Editing a nanobody against a BLUF domain-containing protein

The target is a BLUF domain-containing protein from Sphingomonas parva.

Target sequence: MLSETLLRKRHEGKTRTASGWRRPEEGTTLKTLLFVSASRIERTEEAEQLRAIVAAGRRRNASLGVYSALVAARGHFGEVVDGPEDHVDAVMATIAGDPRHERVKVVLEQTVAGAPPRPGMDLVYSGGSLYVARYITPLIELDRGARDQAELASQLLYMIRELARACPS

Starting nanobody, numbered sequentially along the chain: QVQLVESGGGLVQPGGSLRLSCVASGFTSSFYTDNWFRQAPGKEREFVAGVFNTGGSTYYADSVKGRFTVSRDDAKNTVYLQMNSLKPEDTGVYYCKRSLLNTGRDLWGQGTQVTVSS

Predicted starting complex, target first:
């Protein structure tokens, strides 16, 4: 995964292009962040706690222009968070402090182009599927950010986004 | 080795103020967030406030918004929790936690007691 391209060159050194320097902050910088974590939710409380997480997340995300999509599978979480860079960072402070999970690991972080997301939060999968869990468990078990992390994170991101597209809006 | 040590707890009357400190010894330059939690006897540990290591983004539990302020001094590798307008329900052991986001490692302090006596 590459977080920058040649088109994002900082060729705005001090050479004035034509009519001089146009705004360096054109619009809001957008970020996509993907994390995995280990759930601390007891099995008997899981459905209720996941509903509470989503309800609180919808309110928080609406106020910050952030969208997130959550997967809960076999005692683990995977979540993508999209939005304005500073707002994604603020949301991550809350997420990292949530006592309902631990060992939070950011496995992908990238600047993105395009329009801001429609704010909200979806629980796009909750269950025991080994197929879903296999995208999450290896990322949690990797200790050093091995090369396989980037490929696995991209696969998890793709799966979460496909699941989110399948959710009715 | 990296350790987190909280200090600044004590006994205070309702309406009073305290400032907690969490000093991280053993340098780290990794991607992380710092959080304050508290735990009253017989209750679950609950989130209080957090700060992201870059950009300084902060977030607060609803029960402390407007009364508590979290901040960092990067030169001292210290995170602070300024607690104003304290109430008896703020009583508990306050812990700092550093979450190393590049590895998924969590570091906890041993806690500092805050008692707000009515």
């Amino acid at each position: 995964m590459l977080s920058e391209t040649l088109l994002r060159k900082r060729h705005e050194g001090k050479t004035r292009t034509a009519s001089g320097w146009r705004r360096p902050e054109e619009g809001t910088t957008l970020k996509t962040l993907l994390f995995v974590s280990a759930s601390r939710i007891e099995r008997t409380e899981e459905a209720e706690q996941l509903r509470a997480i989503v309800a609180a997340g919808r309110r928080r995300n609406a106020s910050l222009g952030v969208y997130s999509a959550l997967v809960a599978a076999r005692g683990h979480f995977g979540e993508v968070v999209d939005g304005p860079e500073d707002h994604v960072d603020a949301v991550m402070a809350t997420i990292a402090g949530d006592p309902r999970h631990e060992r939070v690991k950011v496995v992908l972080e990238q600047t993105v182009a395009g329009a801001p997301p429609r704010p909200g939060m979806d629980l796009v999968y909750s269950g025991g599927s080994l197929y879903v869990a296999r995208y999450i468990t290896p990322l949690i078990e990797l200790d050093r950010g091995a090369r396989d992390q980037a490929e696995l994170a991209s696969q998890l991101l793709y799966m979460i986004r496909e699941l989110a597209r399948a959710c009715p809006s | 080795q990296v350790q987190l040590v909280e200090s600044g707890g004590g006994l205070v009357q309702p309406g009073g103020s305290l400032r907690l400190s969490c000093v991280a010894s053993g340098f780290t330059s990794s991607f992380y967030t710092d959080n304050w939690f508290r735990q009253a006897p017989g209750k679950e540990r609950e989130f209080v406030a957090g700060v992201f290591n870059t950009g300084g983004s902060t977030y607060y539990a609803d029960s402390v918004k407007g009364r508590f302020t979290v901040s960092r001094d990067d030169a001292k590798n210290t995170v602070y929790l300024q607690m104003n307008s304290l109430k008896p329900e703020d009583t508990g052991v306050y812990y700092c936690k550093r979450s190393l986001l590049n590895t998924g490692r969590d570091l906890w302090g041993q806690g500092t007691q805050v008692t707000v006596s009515s």

All structures and effects described here are a model's predictions, unverified by experiment.

1. Evaluate N35S/F52W/G104E/D106Y against the incumbent, the best design so far: is it predicted to bind better, worse or equally? Far worse. In the starting binder, N35 rests on target G97, F52 lies against target D89, G104 skims target residues 103–105, and D106 hydrogen-bonds to the backbone of target R103. The variant has no reliable pose, and no single edit can be blamed.

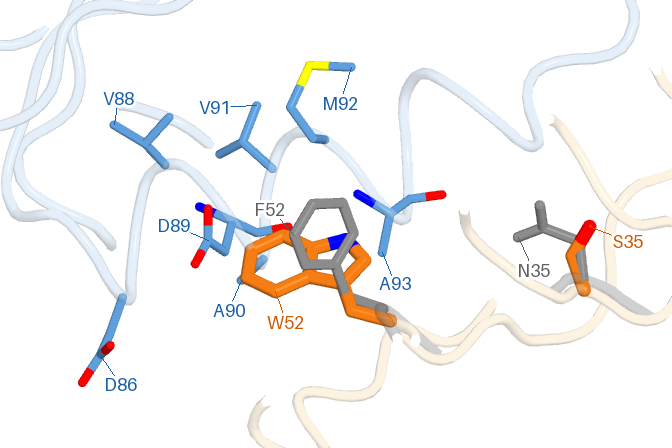
F52W and N35S overlaid on the earlier pose near target D89, M92 and A93, with old side chains gray, new ones orange and target residues blue. Throughout, dashed lines are the polar contacts of just the one model drawn; the text follows the consensus of the predictions, so the two can differ.

2. Is the T33Q variant's predicted binding stronger or weaker? Weaker. Threonine in CDR1 sits against target A96. Glutamine keeps that contact and hydrogen-bonds to the backbone of target A93, but the pose shifts. Accommodating the longer side chain may cost more than the bond returns.

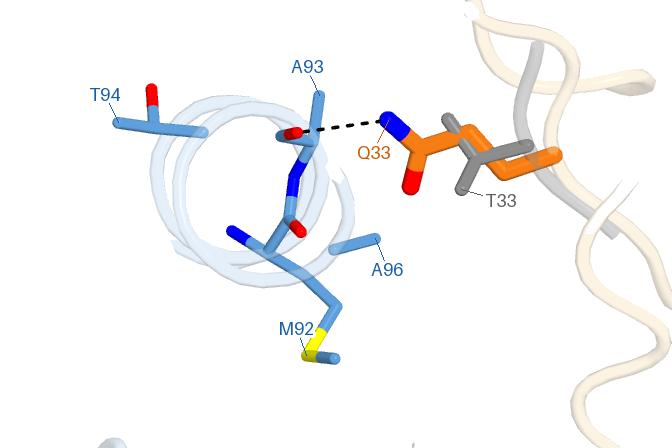
T33Q beside target A93 and A96.

3. Does F31W/T33I/G50D/L101G retain less predicted affinity than the incumbent? Yes, far less. Binder F31 and L101 originally meet target V106, T33 meets target A96, and G50 grazes target A93. No dependable pose remains. Lost leucine packing, added bulk or the new charge could each contribute.

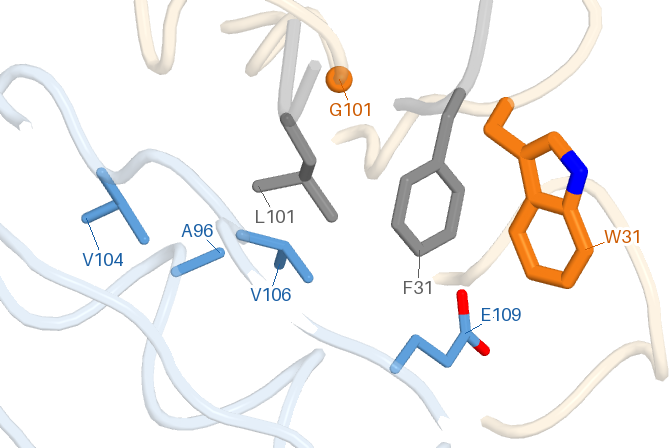
F31W and L101G overlaid on the earlier pose near target V104 and V106.

4. Evaluate F31S: a better, worse or equivalent binder in the model? Worse. The CDR1 phenylalanine covers target V106, whereas serine makes no lasting contact. This greasy spot seems to favor a large nonpolar partner.

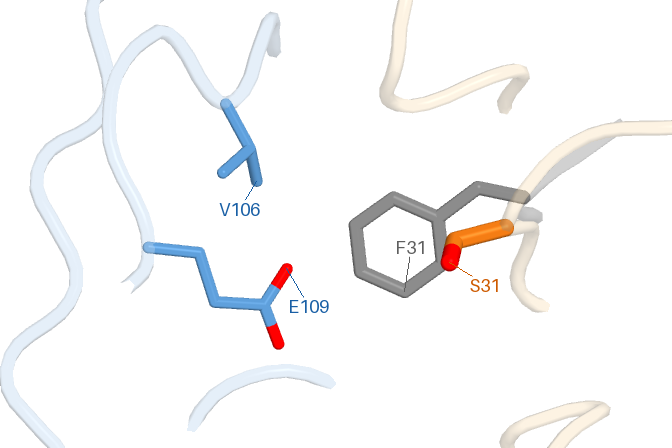
F31S beside target V106 and E109.

5. Which word fits the expected binding of T33V/L101V/G104W/D106E, stronger or weaker? Weaker, by a wide margin. The edits alter the binder's contact with target A96 and three CDR3 positions facing target residues 103–106. The model cannot settle on a pose, and the four effects cannot be separated.

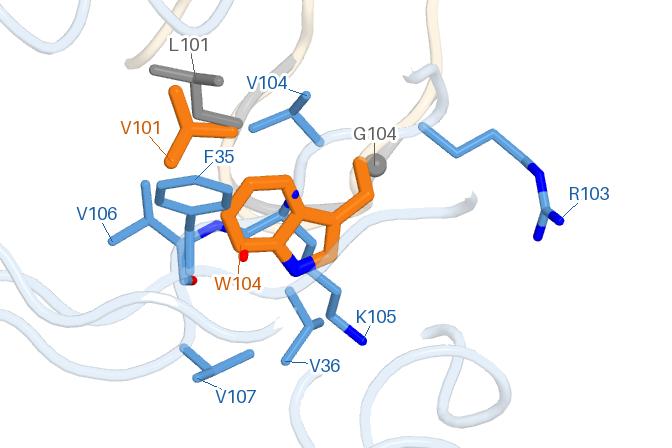
G104W and L101V overlaid on the earlier pose along target R103 to V106.

6. Is S99E predicted to hold less affinity than the incumbent? Yes, much less. Serine in CDR3 just brushes target A96, and with glutamate no convincing pose emerges. A long, charged side chain is probably hard to bury against that alanine.

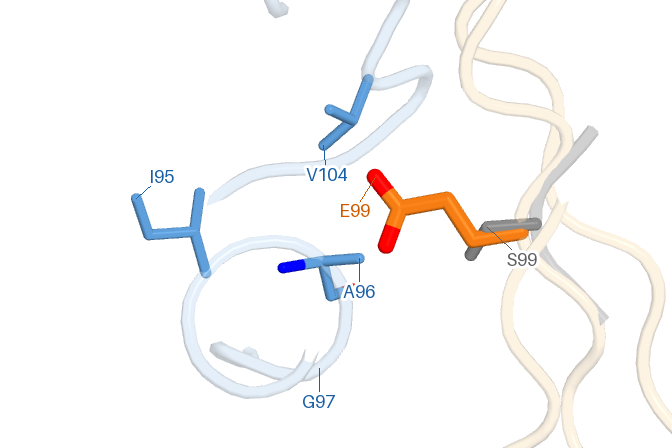
S99E overlaid on the earlier pose near target A96 and V104.

7. Evaluate D106N: is its computed binding better, worse or equivalent? Far worse. The CDR3 aspartate hydrogen-bonds to the backbone of target R103, while the asparagine variant has no reliable pose. The two residues are nearly the same size, which suggests that the charge or the second acceptor oxygen matters.

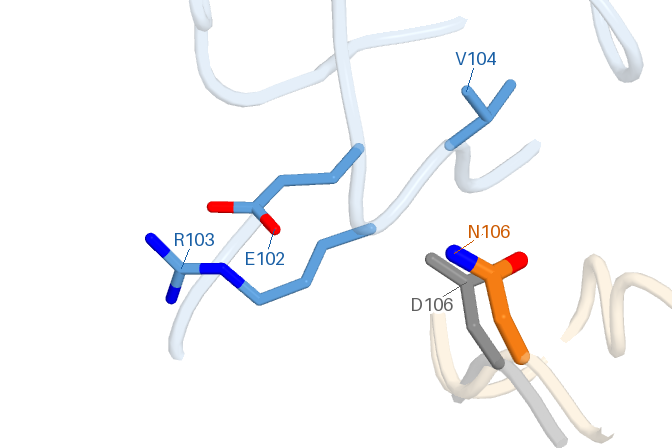
D106N beside target E102, R103 and V104.

8. Should L101Q bind more strongly or more weakly, according to the model? Much more weakly. The CDR3 leucine nestles against target V104 and V106 and forms a backbone-to-backbone hydrogen bond with the latter. Glutamine leaves the pose unresolved, plausibly because a polar amide suits those valines poorly.

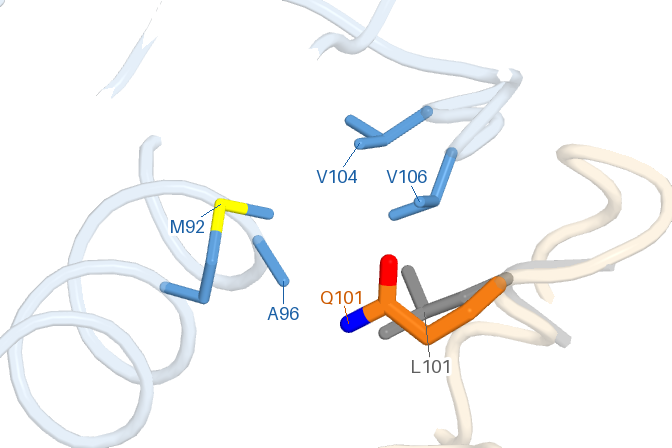
L101Q overlaid on the earlier pose near target V104 and V106.

9. Does G104S retain less predicted affinity than the incumbent? Yes, far less. The CDR3 glycine only skims target R103, V104 and K105, yet with serine no dependable pose is found. Such light contacts do not explain this. The loop may need glycine's backbone freedom or lack room for a side chain.

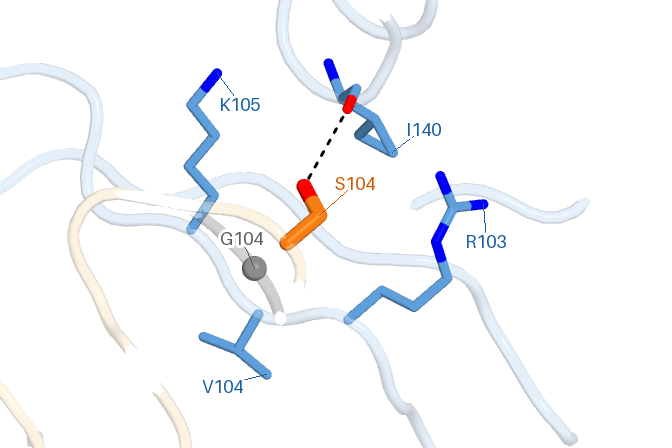
G104S beside target R103, V104 and K105.

10. Evaluate N102R: a better, worse or equivalent predicted binder? Better. Asparagine in CDR3 hardly reaches target K105, while the long, positive arginine forms a salt bridge with target E109, the likely source of the gain. This variant becomes the incumbent.

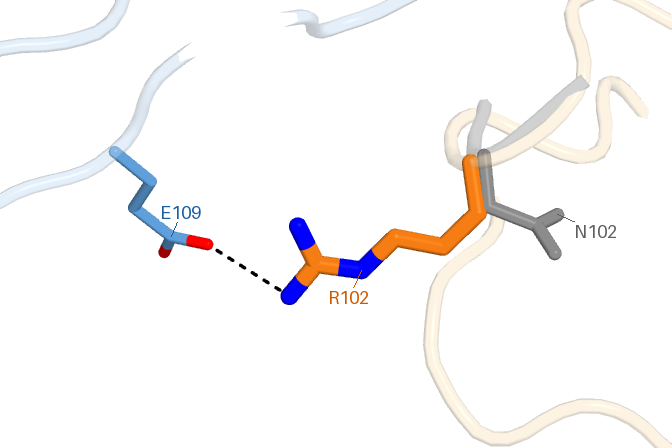
N102R with target E109.

11. With T54R added, is modelled binding stronger or weaker? Stronger. Threonine in CDR2 has no stable target contact. Arginine makes a salt bridge to target E109, apparently outweighing repulsion from nearby target K31. The incumbent now carries T54R/N102R.

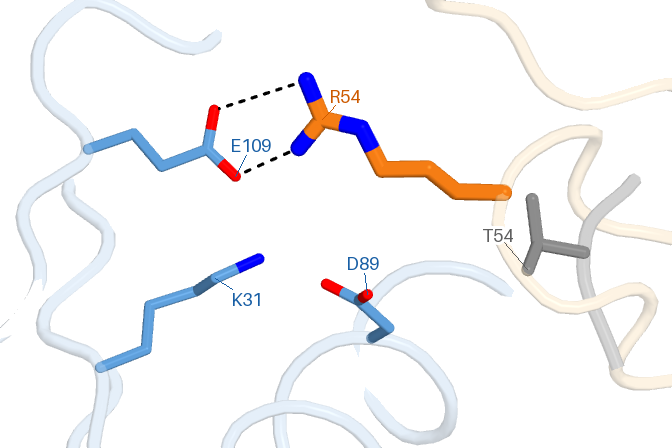
T54R with target K31, D89 and E109.

12. Is G104V expected to retain less affinity than the incumbent? Yes, much less. Branched valine replaces the glycine lying lightly along target residues 103–105, and the pose becomes uncertain. As serine also fares badly, the trouble seems to be having a side chain at all.

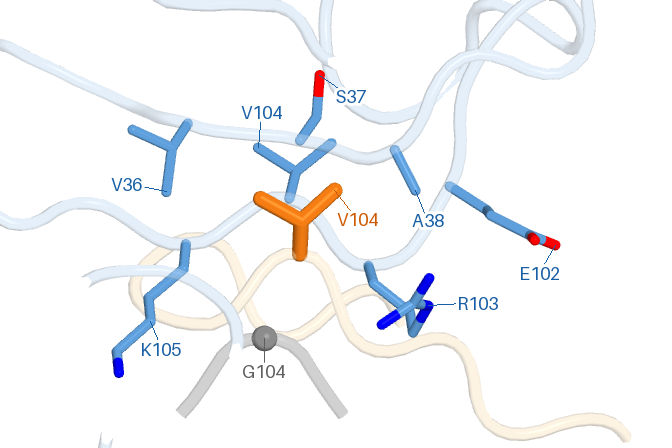
G104V overlaid on the earlier pose near target R103, V104 and K105.

13. Evaluate L101M: is predicted binding better, worse or equivalent? Worse. Methionine preserves the backbone bond to target V106, but its packing moves from target V104 and V106 to A96 and V104. Being nonpolar may make it less disruptive than glutamine, though leucine's branched shape seems to fit best.

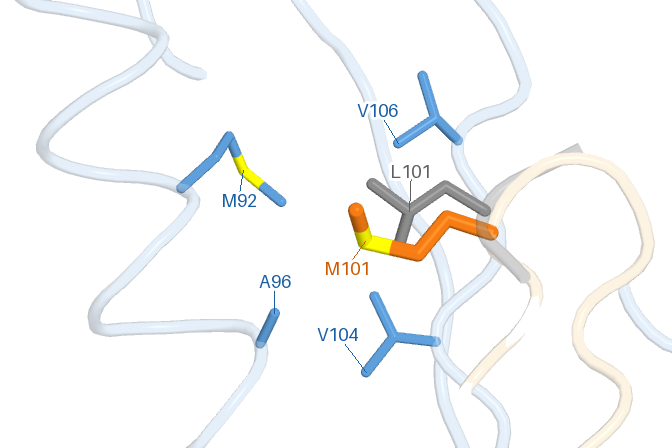
L101M among target A96, V104 and V106.

14. Is the G104D variant's computed binding stronger or weaker? Far weaker. Aspartate might complement target R103 or K105, which the glycine grazes, but no credible pose results. Polar, nonpolar and acidic replacements all fare alike, again suggesting a constraint of space or loop shape.

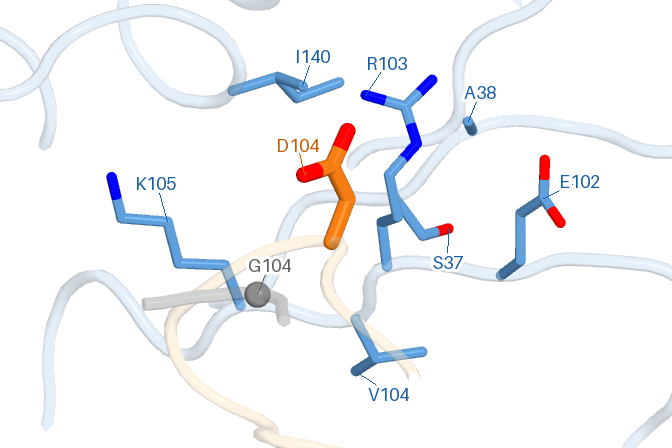
G104D overlaid on the earlier pose near target E102, R103 and K105.

15. Does K97I keep less predicted affinity than the incumbent? Yes, far less. This lysine at the base of CDR3 only brushes target A96 and H101 in the incumbent. Isoleucine makes no lasting contact, and binder R45 now lies near the like-charged target R40. Lysine may help orient the binder, since its slight contacts hardly explain the loss.

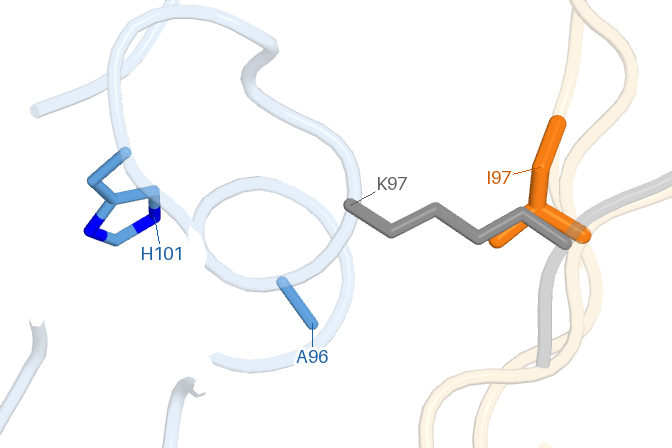
K97I near target A96 and H101.

16. Evaluate S30T/D34T/S99V/L100V: better, worse or equivalent in the model? Better, and it becomes the incumbent. Binder positions 30 and 34 stay without stable contacts, and position 100 still grazes target V104. V99 presses against target A96, which serine only brushed, a plausible nonpolar match, though no edit is tested alone. Elsewhere, binder F31 gains contact with target E109, F52 with target M92, and N35 bonds to the backbone of target A93. Binder F47 loses target G97, L101 loses target V104, and R102 gives up its salt bridge.

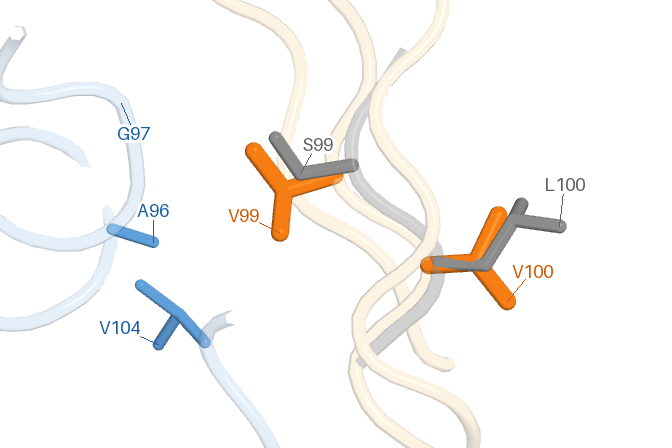
S99V and L100V near target A96, G97 and V104.

17. Is binding predicted to be stronger or weaker with F52W/S57T/Y59F/K97N? Much weaker. In the incumbent's CDR2, F52 covers target D89 and M92, S57 bonds to the backbone of target D86, and Y59 lies on target R60, L64 and T94. Binder K97 now bonds to the backbone of target G97. With all four changed there is no reliable pose, and the cause is unresolved.

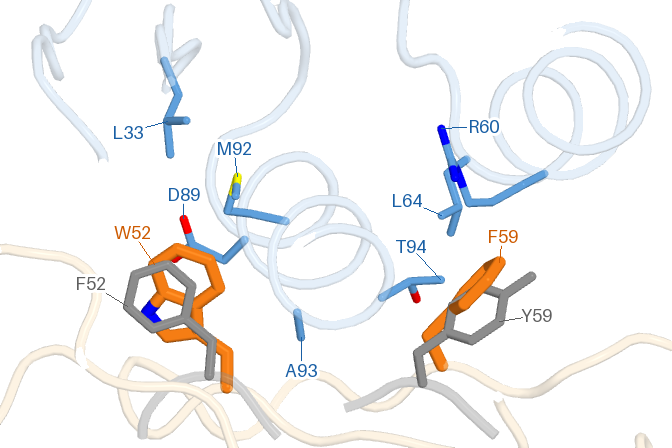
F52W and Y59F near target R60, L64, D89, M92 and T94.

18. Does F52L hold less computed affinity than the incumbent? Yes, it holds less. Leucine keeps target D89 but loses M92, suggesting that the ring's reach matters. Binder F31 loses target E109, and N35 and S57 lose their hydrogen bonds. Contact returns between binder F47 and target G97, and binder D106 bonds to target R103, apparently without compensating.

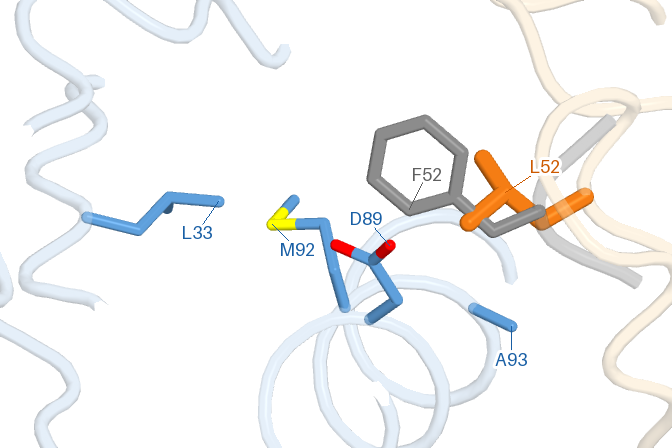
F52L beside target D89, M92 and A93.

The best design is variant 16, carrying S30T/D34T/T54R/S99V/L100V/N102R. It has a confidently modelled interface and is predicted to bind far better than the start.

Final sequence: QVQLVESGGGLVQPGGSLRLSCVASGFTSTFYTTNWFRQAPGKEREFVAGVFNRGGSTYYADSVKGRFTVSRDDAKNTVYLQMNSLKPEDTGVYYCKRVVLRTGRDLWGQGTQVTVSS

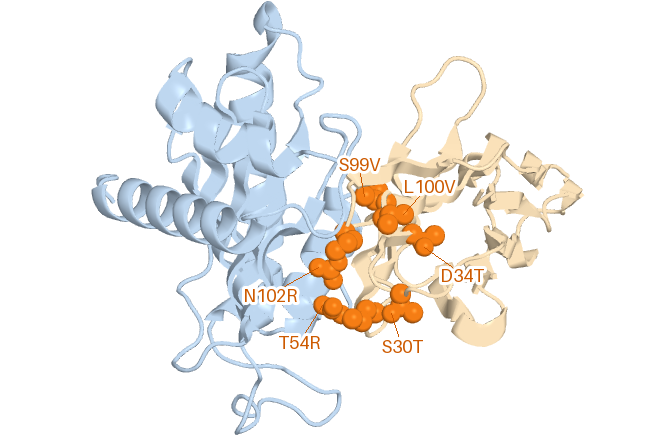
The final complex, with the target pale blue, the binder pale orange and side chains that differ from the start as orange spheres.

The predictions favor nonpolar cover for the target's nonpolar spots: binder F31 and L101 on target V106, binder F52 on target M92, and compact T33 and V99 on target A96, although V99 is tested only in combination. They also favor arginine within reach of target E109. Binder R54 supplies that salt bridge in the final design, while R102 helps when introduced but later loses its bridge.

Polar binder residues N35, S57 and K97 bond to the target backbone at A93, D86 and G97, respectively, and binder L101 pairs backbones with target V106. Binder Y59 and F47 rest on target T94, and framework K65 forms a salt bridge with target E4.

In the binder, the model favors keeping G104, K97 and D106, even though the aspartate's hydrogen bond is absent from the final pose. It disfavors smaller residues at 31 and 52, glutamine at 33, glutamate at 99, and glutamine or methionine at 101.